How does a protein grip a helix that offers small side chains and an aromatic ring right beside charged groups? That was the problem posed by this site, a helix and nearby strands on an NlpC/P60 domain-containing protein from Actinomycetes.

The target sequence: MSAAPAIDGSLASAVVAEAFKYIGTPYVSGGASPSGFDCSGFLQYVFAQVGVSLPRTSSAQAAAGYRVSASEARAGDLIYQPGHIGIYLGDGQHIAARSPGTPLKAGPVYMTSPQYIRVLG

The starting binder, a nanobody: EVQLVESGGGLVQPGGSLRLSCAASGFTGSIIIMGWFRQAPGQEREFVALIITKSGFTDYEDSAKGRFTISRDNAKNTVYLQMNSLKPEDTGVYFCAALGPTPDSYSLEIYWGQGTQVTVSS

Here is the predicted structure of the unmutated complex.
């Protein structure tokens, strides 16, 4: 019935491009729109724009795909540690809505024991 | 020092064309994304176009599709926005944006130019 998820560098590029549009957005607890995001609300919104439905909470998002090793992780994977989730950009960088007072930004992964979750196939 | 220098703005009649340029310098490695945003008086800055430099992937806001083309000079960190069929609604300050590594290779930061004014009026 539905097509299998595409393994397609263009889909990962679409996710990264979409995420870039929201750099600077205020952090809003419970937020899931361009007026303000929390960490999992940001992912839910961005992935929806490329046709991928993610659940609302970070722990549910971490369970929505399959875990890959850090060496296999690539741009477009989710990066998760309890309390935070973001979009991995490769090379130890991620983009995320982080915390109140911090506008949405890209930067180095600061998580100490992150999991990498593949949802784009 | 990281710099983004925009040029090519101006006053043009409806239906006209402009070509914006943004030259980036001072980055210590490859820029990941370059793009354009615009801000009309009293409005929030809004996304216009972007290009992911390695893959060449481009994306546009809906009203720009078919009228604007973003492109990049492979030999330089320069991005262009070709704007055709301009409308009064396109009036605003156009800002170049770039996401890339800084002199501190641990950081990936977004940088903004000062903006270039585009005015479309009869």
């Amino acid at each position: 019935m539905s097509a299998a998820p595409a393994i397609d560098g263009s889909l990962a590029s679409a996710v990264v491009a979409e995420a870039f549009k929201y750099i600077g957005t205020p952090y809003v607890s419970g937020g899931a729109s361009p007026s303000g995001f929390d960490c999992s609300g940001f992912l839910q919104y961005v992935f929806a724009q490329v046709g991928v439905s993610l659940p609302r909470t970070s722990s549910a998002q971490a369970a929505a795909g399959y875990r890959v090793s850090a060496s296999e992780a690539r741009a477009g994977d989710l990066i998760y540690q309890p309390g935070h989730i973001g979009i991995y950009l490769g090379d130890g960088q991620h983009i995320a809505a982080r915390s109140p007072g911090t506008p949405l930004k890209a930067g180095p992964v600061y998580m100490t024991s992150p999991q990498y979750i593949r949802v784009l196939g | 020092e990281v710099q983004l220098v925009e040029s090519g703005g101006g006053l043009v009649q409806p239906g006209g064309s402009l070509r914006l340029s943004c030259a980036a310098s001072g980055f210590t490695g490859s820029i990941i994304i370059m793009g354009w945003f615009r801000q009309a008086p009293g409005q929030e800055r809004e996304f216009v176009a972007l290009i992911i430099t390695k893959s060449g992937f481009t994306d546009y806001e809906d009203s720009a599709k078919g009228r604007f083309t973003i492109s990049r000079d492979n030999a330089k960190n320069t991005v262009y926005l070709q704007m055709n069929s301009l409308k009064p609604e396109d009036t605003g300050v156009y800002f170049c944006a770039a996401l890339g590594p800084t002199p501190d290779s641990y950081s990936l930061e977004i940088y903004w130019g000062q903006g270039t004014q585009v005015t479309v009026s009869s």

Every structure and binding effect described here came from computational prediction, not from the bench. Residues are numbered sequentially along each chain, not by an antibody scheme.

At the start, binder Ile33, Phe37, Leu50, Leu99 and Ile110 surrounded target Phe20, while the binder's CDR3 loop reached the strands. Each candidate was made from the best design so far, the parent sequence.

## Candidate 1: L108H

Binder Leu108, in CDR3, rested against target Gln93. The predicted outcome of L108H was a loss of binding. Histidine kept that contact and added a hydrogen bond, which perhaps did not repay the cost of removing water from a polar ring.

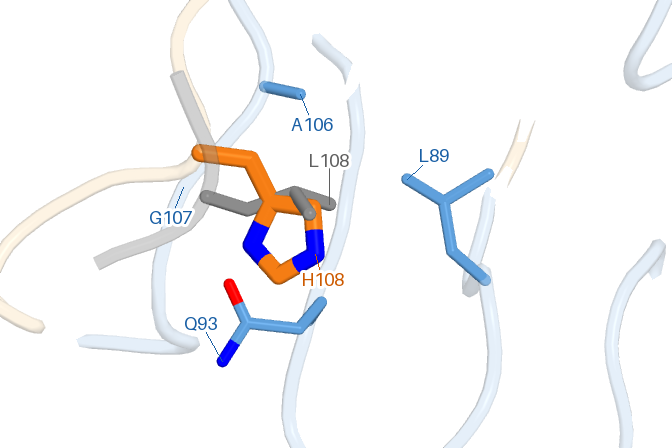
L108H is shown with the old side chain gray, the new one orange, and target Leu89, Gln93, Ala106 and Gly107 blue. Here and below, any dashes link polar atoms that lie close in one sampled model; the text counts only contacts that most of the models share.

## Candidate 2: I110P

Binder Ile110, also in CDR3, lay against target Phe20 and Ile23. With I110P, the target was expected to be held more weakly. Proline reached only Ile23, and binder Leu50 lost target Lys21. Uncovering part of the aromatic ring was a plausible cost.

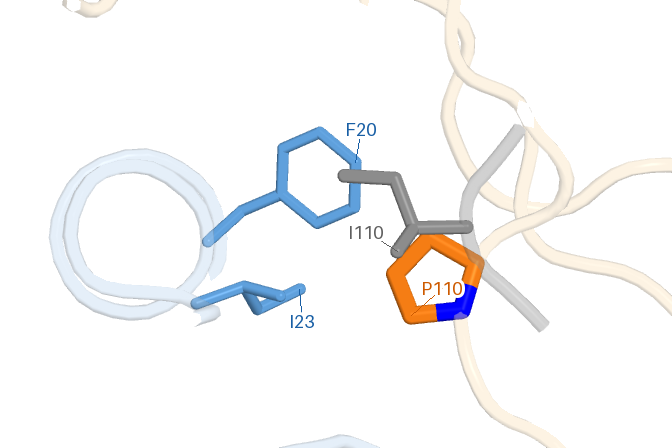
I110P appears beside target Phe20 and Ile23.

## Candidate 3: L108G

L108G removed the binder side chain that met target Gln93. Predicted binding resembled that of the parent sequence, which was retained. Glycine grazed target Lys105 through Pro108, binder Ile32 picked up Gln93, and binder Leu99 left Phe20. These shifts may have balanced out.

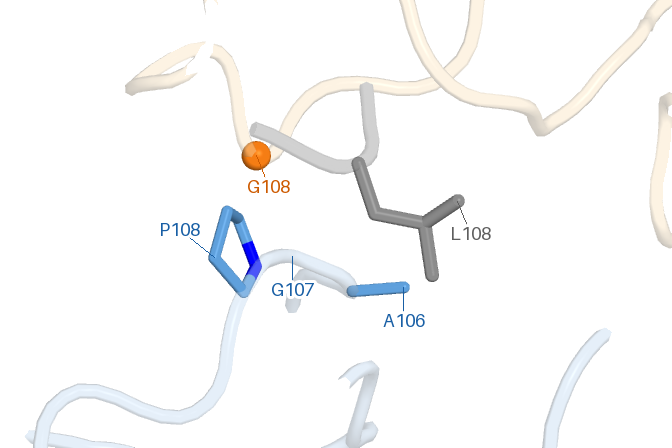
L108G is overlaid on the new pose near target Ala106, Gly107 and Pro108.

## Candidate 4: S107G

Binder Ser107, in CDR3, only brushed target Pro108. For S107G, the computed change in binding was a large increase, and this became the parent sequence. Glycine made just faint contact with target Gln93 and Pro108, too little to explain the gain. It may have let the loop bend more comfortably against the strands.

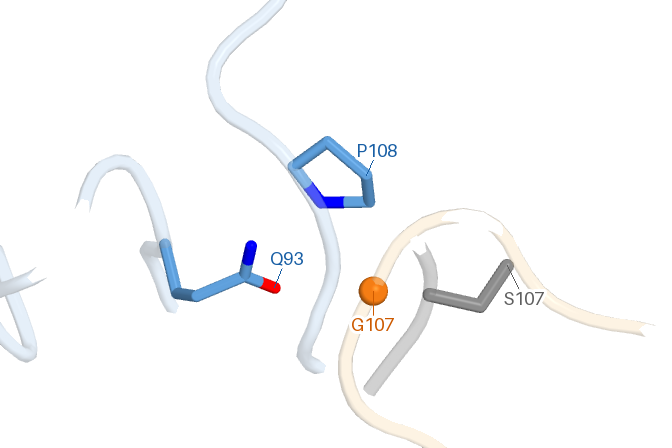
S107G appears with target Gln93 and Pro108.

## Candidate 5: D104S/S105G

Binder Asp104 and Ser105, in CDR3, had no lasting target contact. The D104S/S105G variant showed greatly reduced binding in the prediction. Neither new residue engaged the target, but the binder shifted and lost a hydrogen bond from its Leu108 backbone to target Gln93. Together, the replacements may have altered the loop's shape.

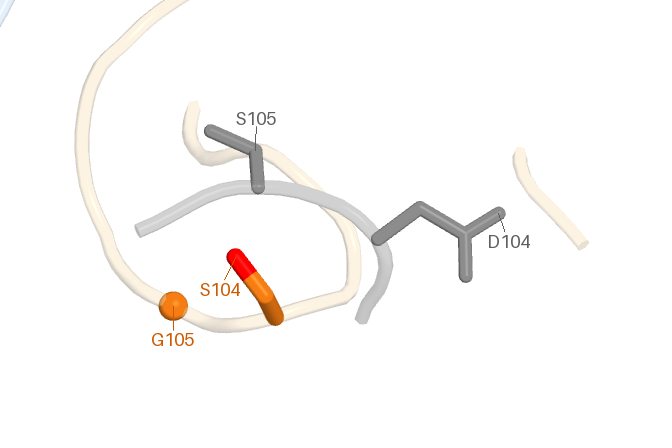
D104S/S105G is overlaid on the new pose, with no target residue close enough to draw.

## Candidate 6: D104S/E109K

Like Asp104, binder Glu109 in CDR3 lacked a steady partner. Bearing D104S/E109K, the binder was predicted to bind about as strongly as before, so the parent sequence stayed. In a shifted pose, Ser104 hydrogen-bonded to target Asp91 and Lys109 met Gln93. Gains elsewhere, including binder Phe37 against target Ile23, may have been offset as binder Leu50 and Ile52 lost helix contacts.

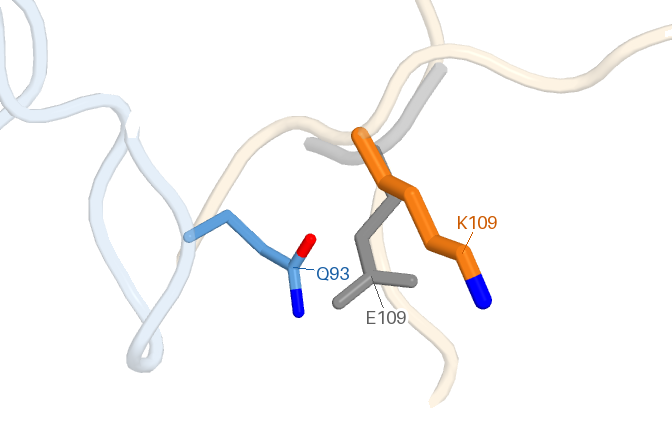
E109K is overlaid on the new pose beside target Gln93.

## Candidate 7: E109K

Next, the unengaged binder Glu109 had its charge reversed alone. The modelled outcome of E109K was a large loss of binding. Lysine skimmed target Gln93, and the binder sat in a different pose. Ser104 had apparently compensated for this replacement in the previous candidate.

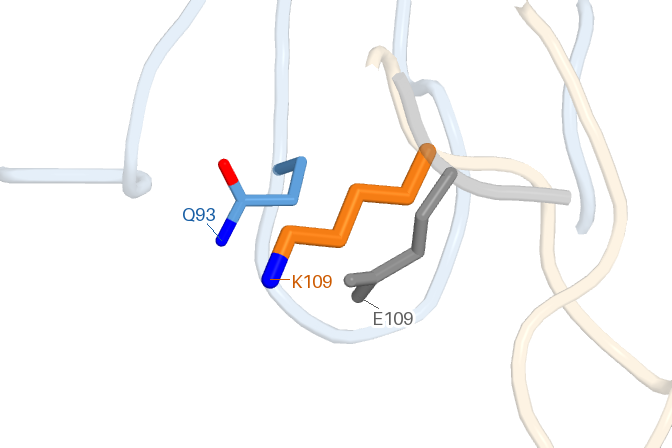
E109K alone is overlaid on the new pose near target Gln93.

## Candidate 8: I32S/E109K

Neither binder Ile32, in CDR1, nor Glu109 touched the target consistently. With I32S/E109K, the predicted hold on the target was far weaker. Ser32 met target Ile7 and Lys109 met Gln93, but in a different pose, so these contacts probably reflected a less favorable placement.

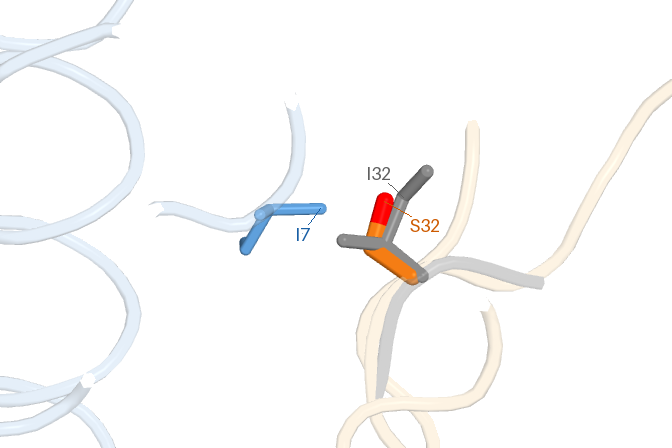
I32S is overlaid on the new pose beside target Ile7.

## Candidate 9: Y106R/E109K

Binder Tyr106, in CDR3, lightly touched target Gln93 and Pro108, while Glu109 had no regular contact. Computed binding by Y106R/E109K trailed that of the parent sequence. Arg106 lay against target Asp91 and Lys109 against Gln93, again in a different pose. Bringing opposite charges together was apparently not enough.

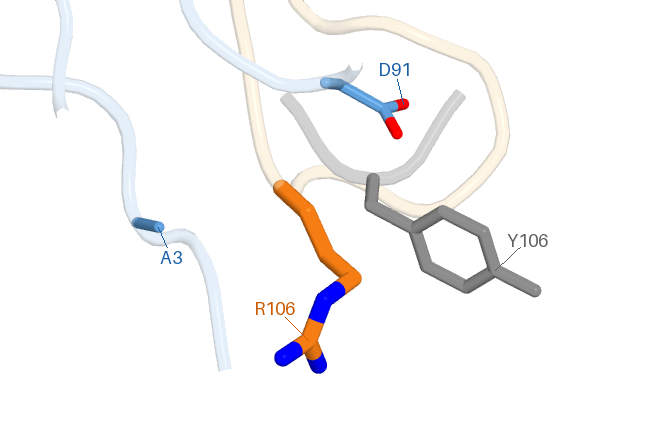
Y106R is overlaid on the new pose near target Ala3 and Asp91.

## Candidate 10: Y106R/I110L

This pair replaced binder Tyr106, at the fringe of target Gln93 and Pro108, and Ile110, against target Phe20 and Ile23. For Y106R/I110L, the predicted change in binding was a large decrease. Both new residues kept their predecessors' partners, so the contacts did not explain it.

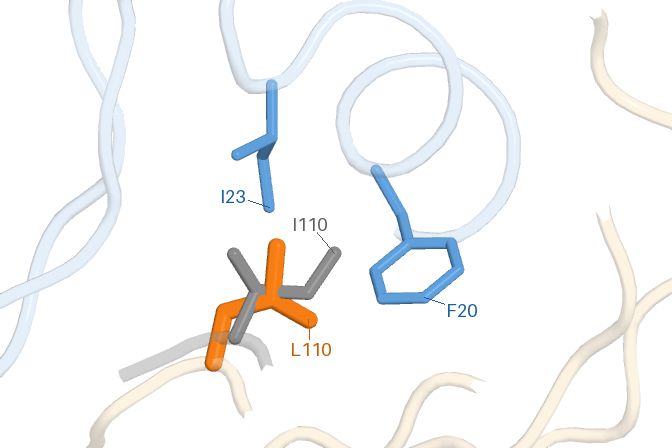
I110L appears beside target Phe20 and Ile23.

## Candidate 11: D104S

Binder Asp104, without a stable target partner, was now replaced alone. The D104S variant showed essentially unchanged predicted binding and was not kept. Serine found no partner either, suggesting that this charge mattered little by itself.

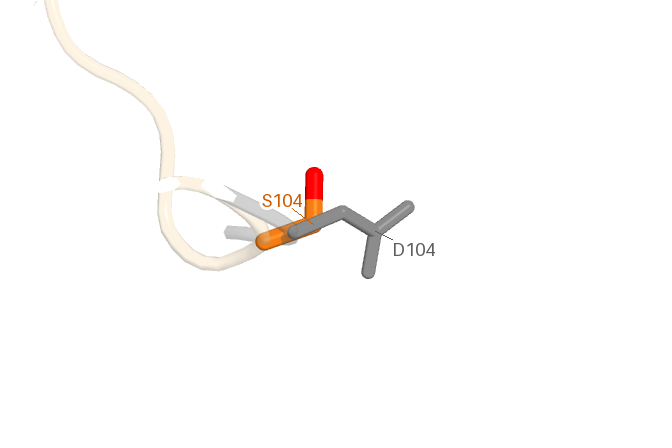
D104S is shown with no target residue near enough to draw.

## Candidate 12: A97I/G107V

Binder Ala97, at the base of CDR3, grazed target Phe20, and binder Gly107 grazed target Gln93 and Pro108. Bearing A97I/G107V, the binder was expected to bind far less strongly. Ile97 pressed against Phe20 and Val107 against Pro108, but binder Phe37 and Ile110 lost Phe20. Added bulk may have disrupted the existing fit, though neither replacement was tested alone.

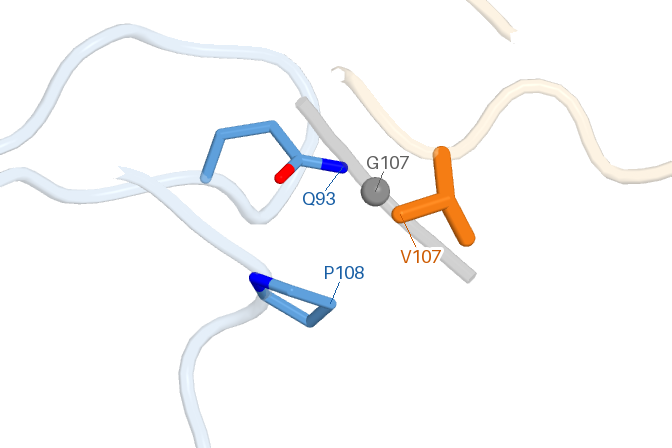
G107V appears with target Gln93 and Pro108.

## Candidate 13: Y106R

Here only binder Tyr106, which brushed target Gln93 and Pro108, changed. The computed result of Y106R was a large loss of binding. Arginine made no lasting contact and the pose shifted, although binder Asp59 gained packing against target Lys21. All the Arg106 candidates fared poorly, suggesting that tyrosine helped organize the loop.

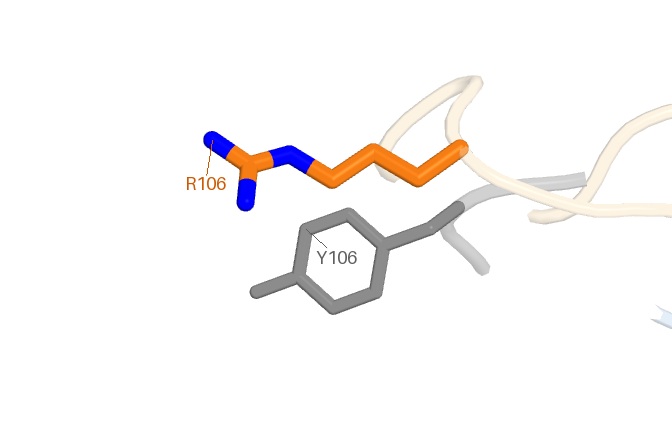
Y106R is overlaid on the new pose, with no target residue within drawing range.

## Candidate 14: S105G/I110L

Binder Ser105 had no consistent contact, while Ile110 covered target Phe20 and Ile23. With S105G/I110L, the target was predicted to be held more tightly, and this became the parent sequence. Gly105 stayed unengaged and Leu110 kept both partners. Binder Leu99 gained target Ile23, and binder Leu108 gained target Ala106 while losing its backbone hydrogen bond to Gln93. Better nonpolar packing may have outweighed that loss, but neither replacement could be credited alone.

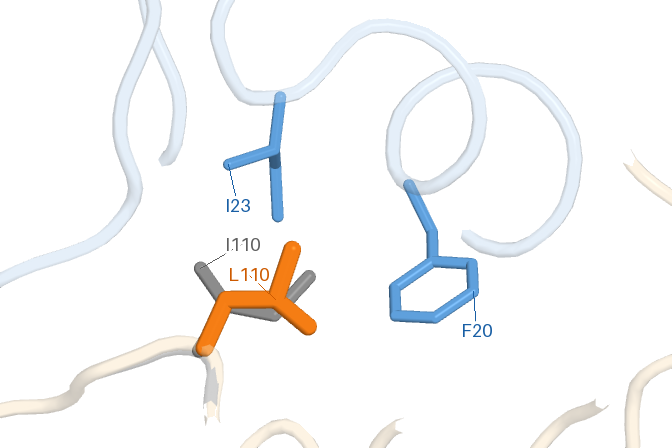
I110L is shown against target Phe20 and Ile23.

## Candidate 15: L50V/G107Y

Binder Leu50, in CDR2, spanned target Ala17, Phe20 and Lys21, while binder Gly107 skimmed target Gln93 and Pro108. Predicted binding by L50V/G107Y fell far behind that of the parent sequence. Valine no longer reached Lys21, tyrosine leaned on Pro108, and binder Ile52 lost target Ser13 as Ile33 gained target Val16. Shorter reach, a crowded loop or both could have been responsible.

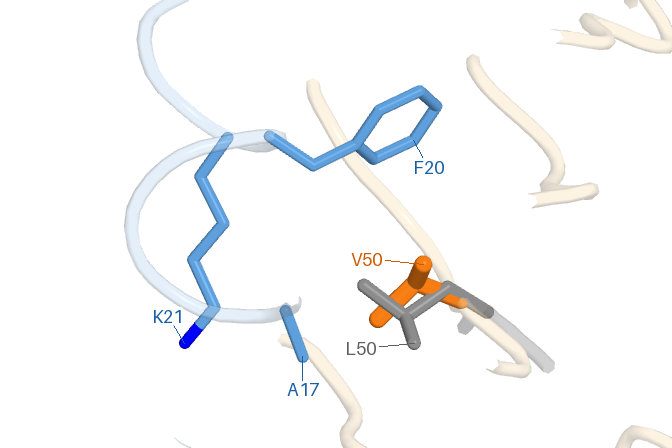
L50V appears with target Ala17, Phe20 and Lys21.

## What the predictions favored

The best design carried S105G/S107G/I110L and was predicted to bind far better than the start, through a confidently modelled interface.

Its sequence: EVQLVESGGGLVQPGGSLRLSCAASGFTGSIIIMGWFRQAPGQEREFVALIITKSGFTDYEDSAKGRFTISRDNAKNTVYLQMNSLKPEDTGVYFCAALGPTPDGYGLELYWGQGTQVTVSS

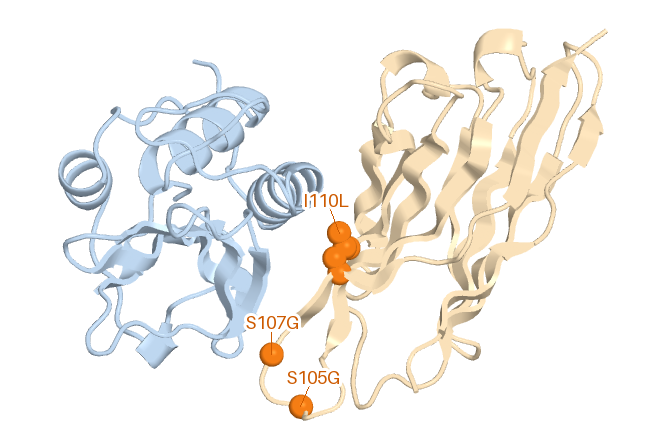
The final complex is shown with the target pale blue, the binder pale orange, and side chains that differ from the start as orange spheres.

The predictions favored a hydrophobic cradle for target Phe20, built from binder Ile33, Phe37, Leu50, Leu99 and Leu110, the last two also covering target Ile23. Binder Ile52 and Phe57 lay along the helix, while binder Phe47 and a salt bridge from Asp59 held target Lys21, although those four positions were never varied.

Within the binder's CDR3, they favored glycine at 107, tyrosine at 106 and a branched aliphatic side chain at 110, best as leucine paired with Gly105. Leucine or glycine served at 108. They disfavored His108, Pro110, Arg106, Lys109 without Ser104, and the pairs that put bulk at 107 while enlarging 97 or shortening 50. Above all, this target appeared to want intact nonpolar packing around its Phe20 and the smallest possible residue at binder position 107.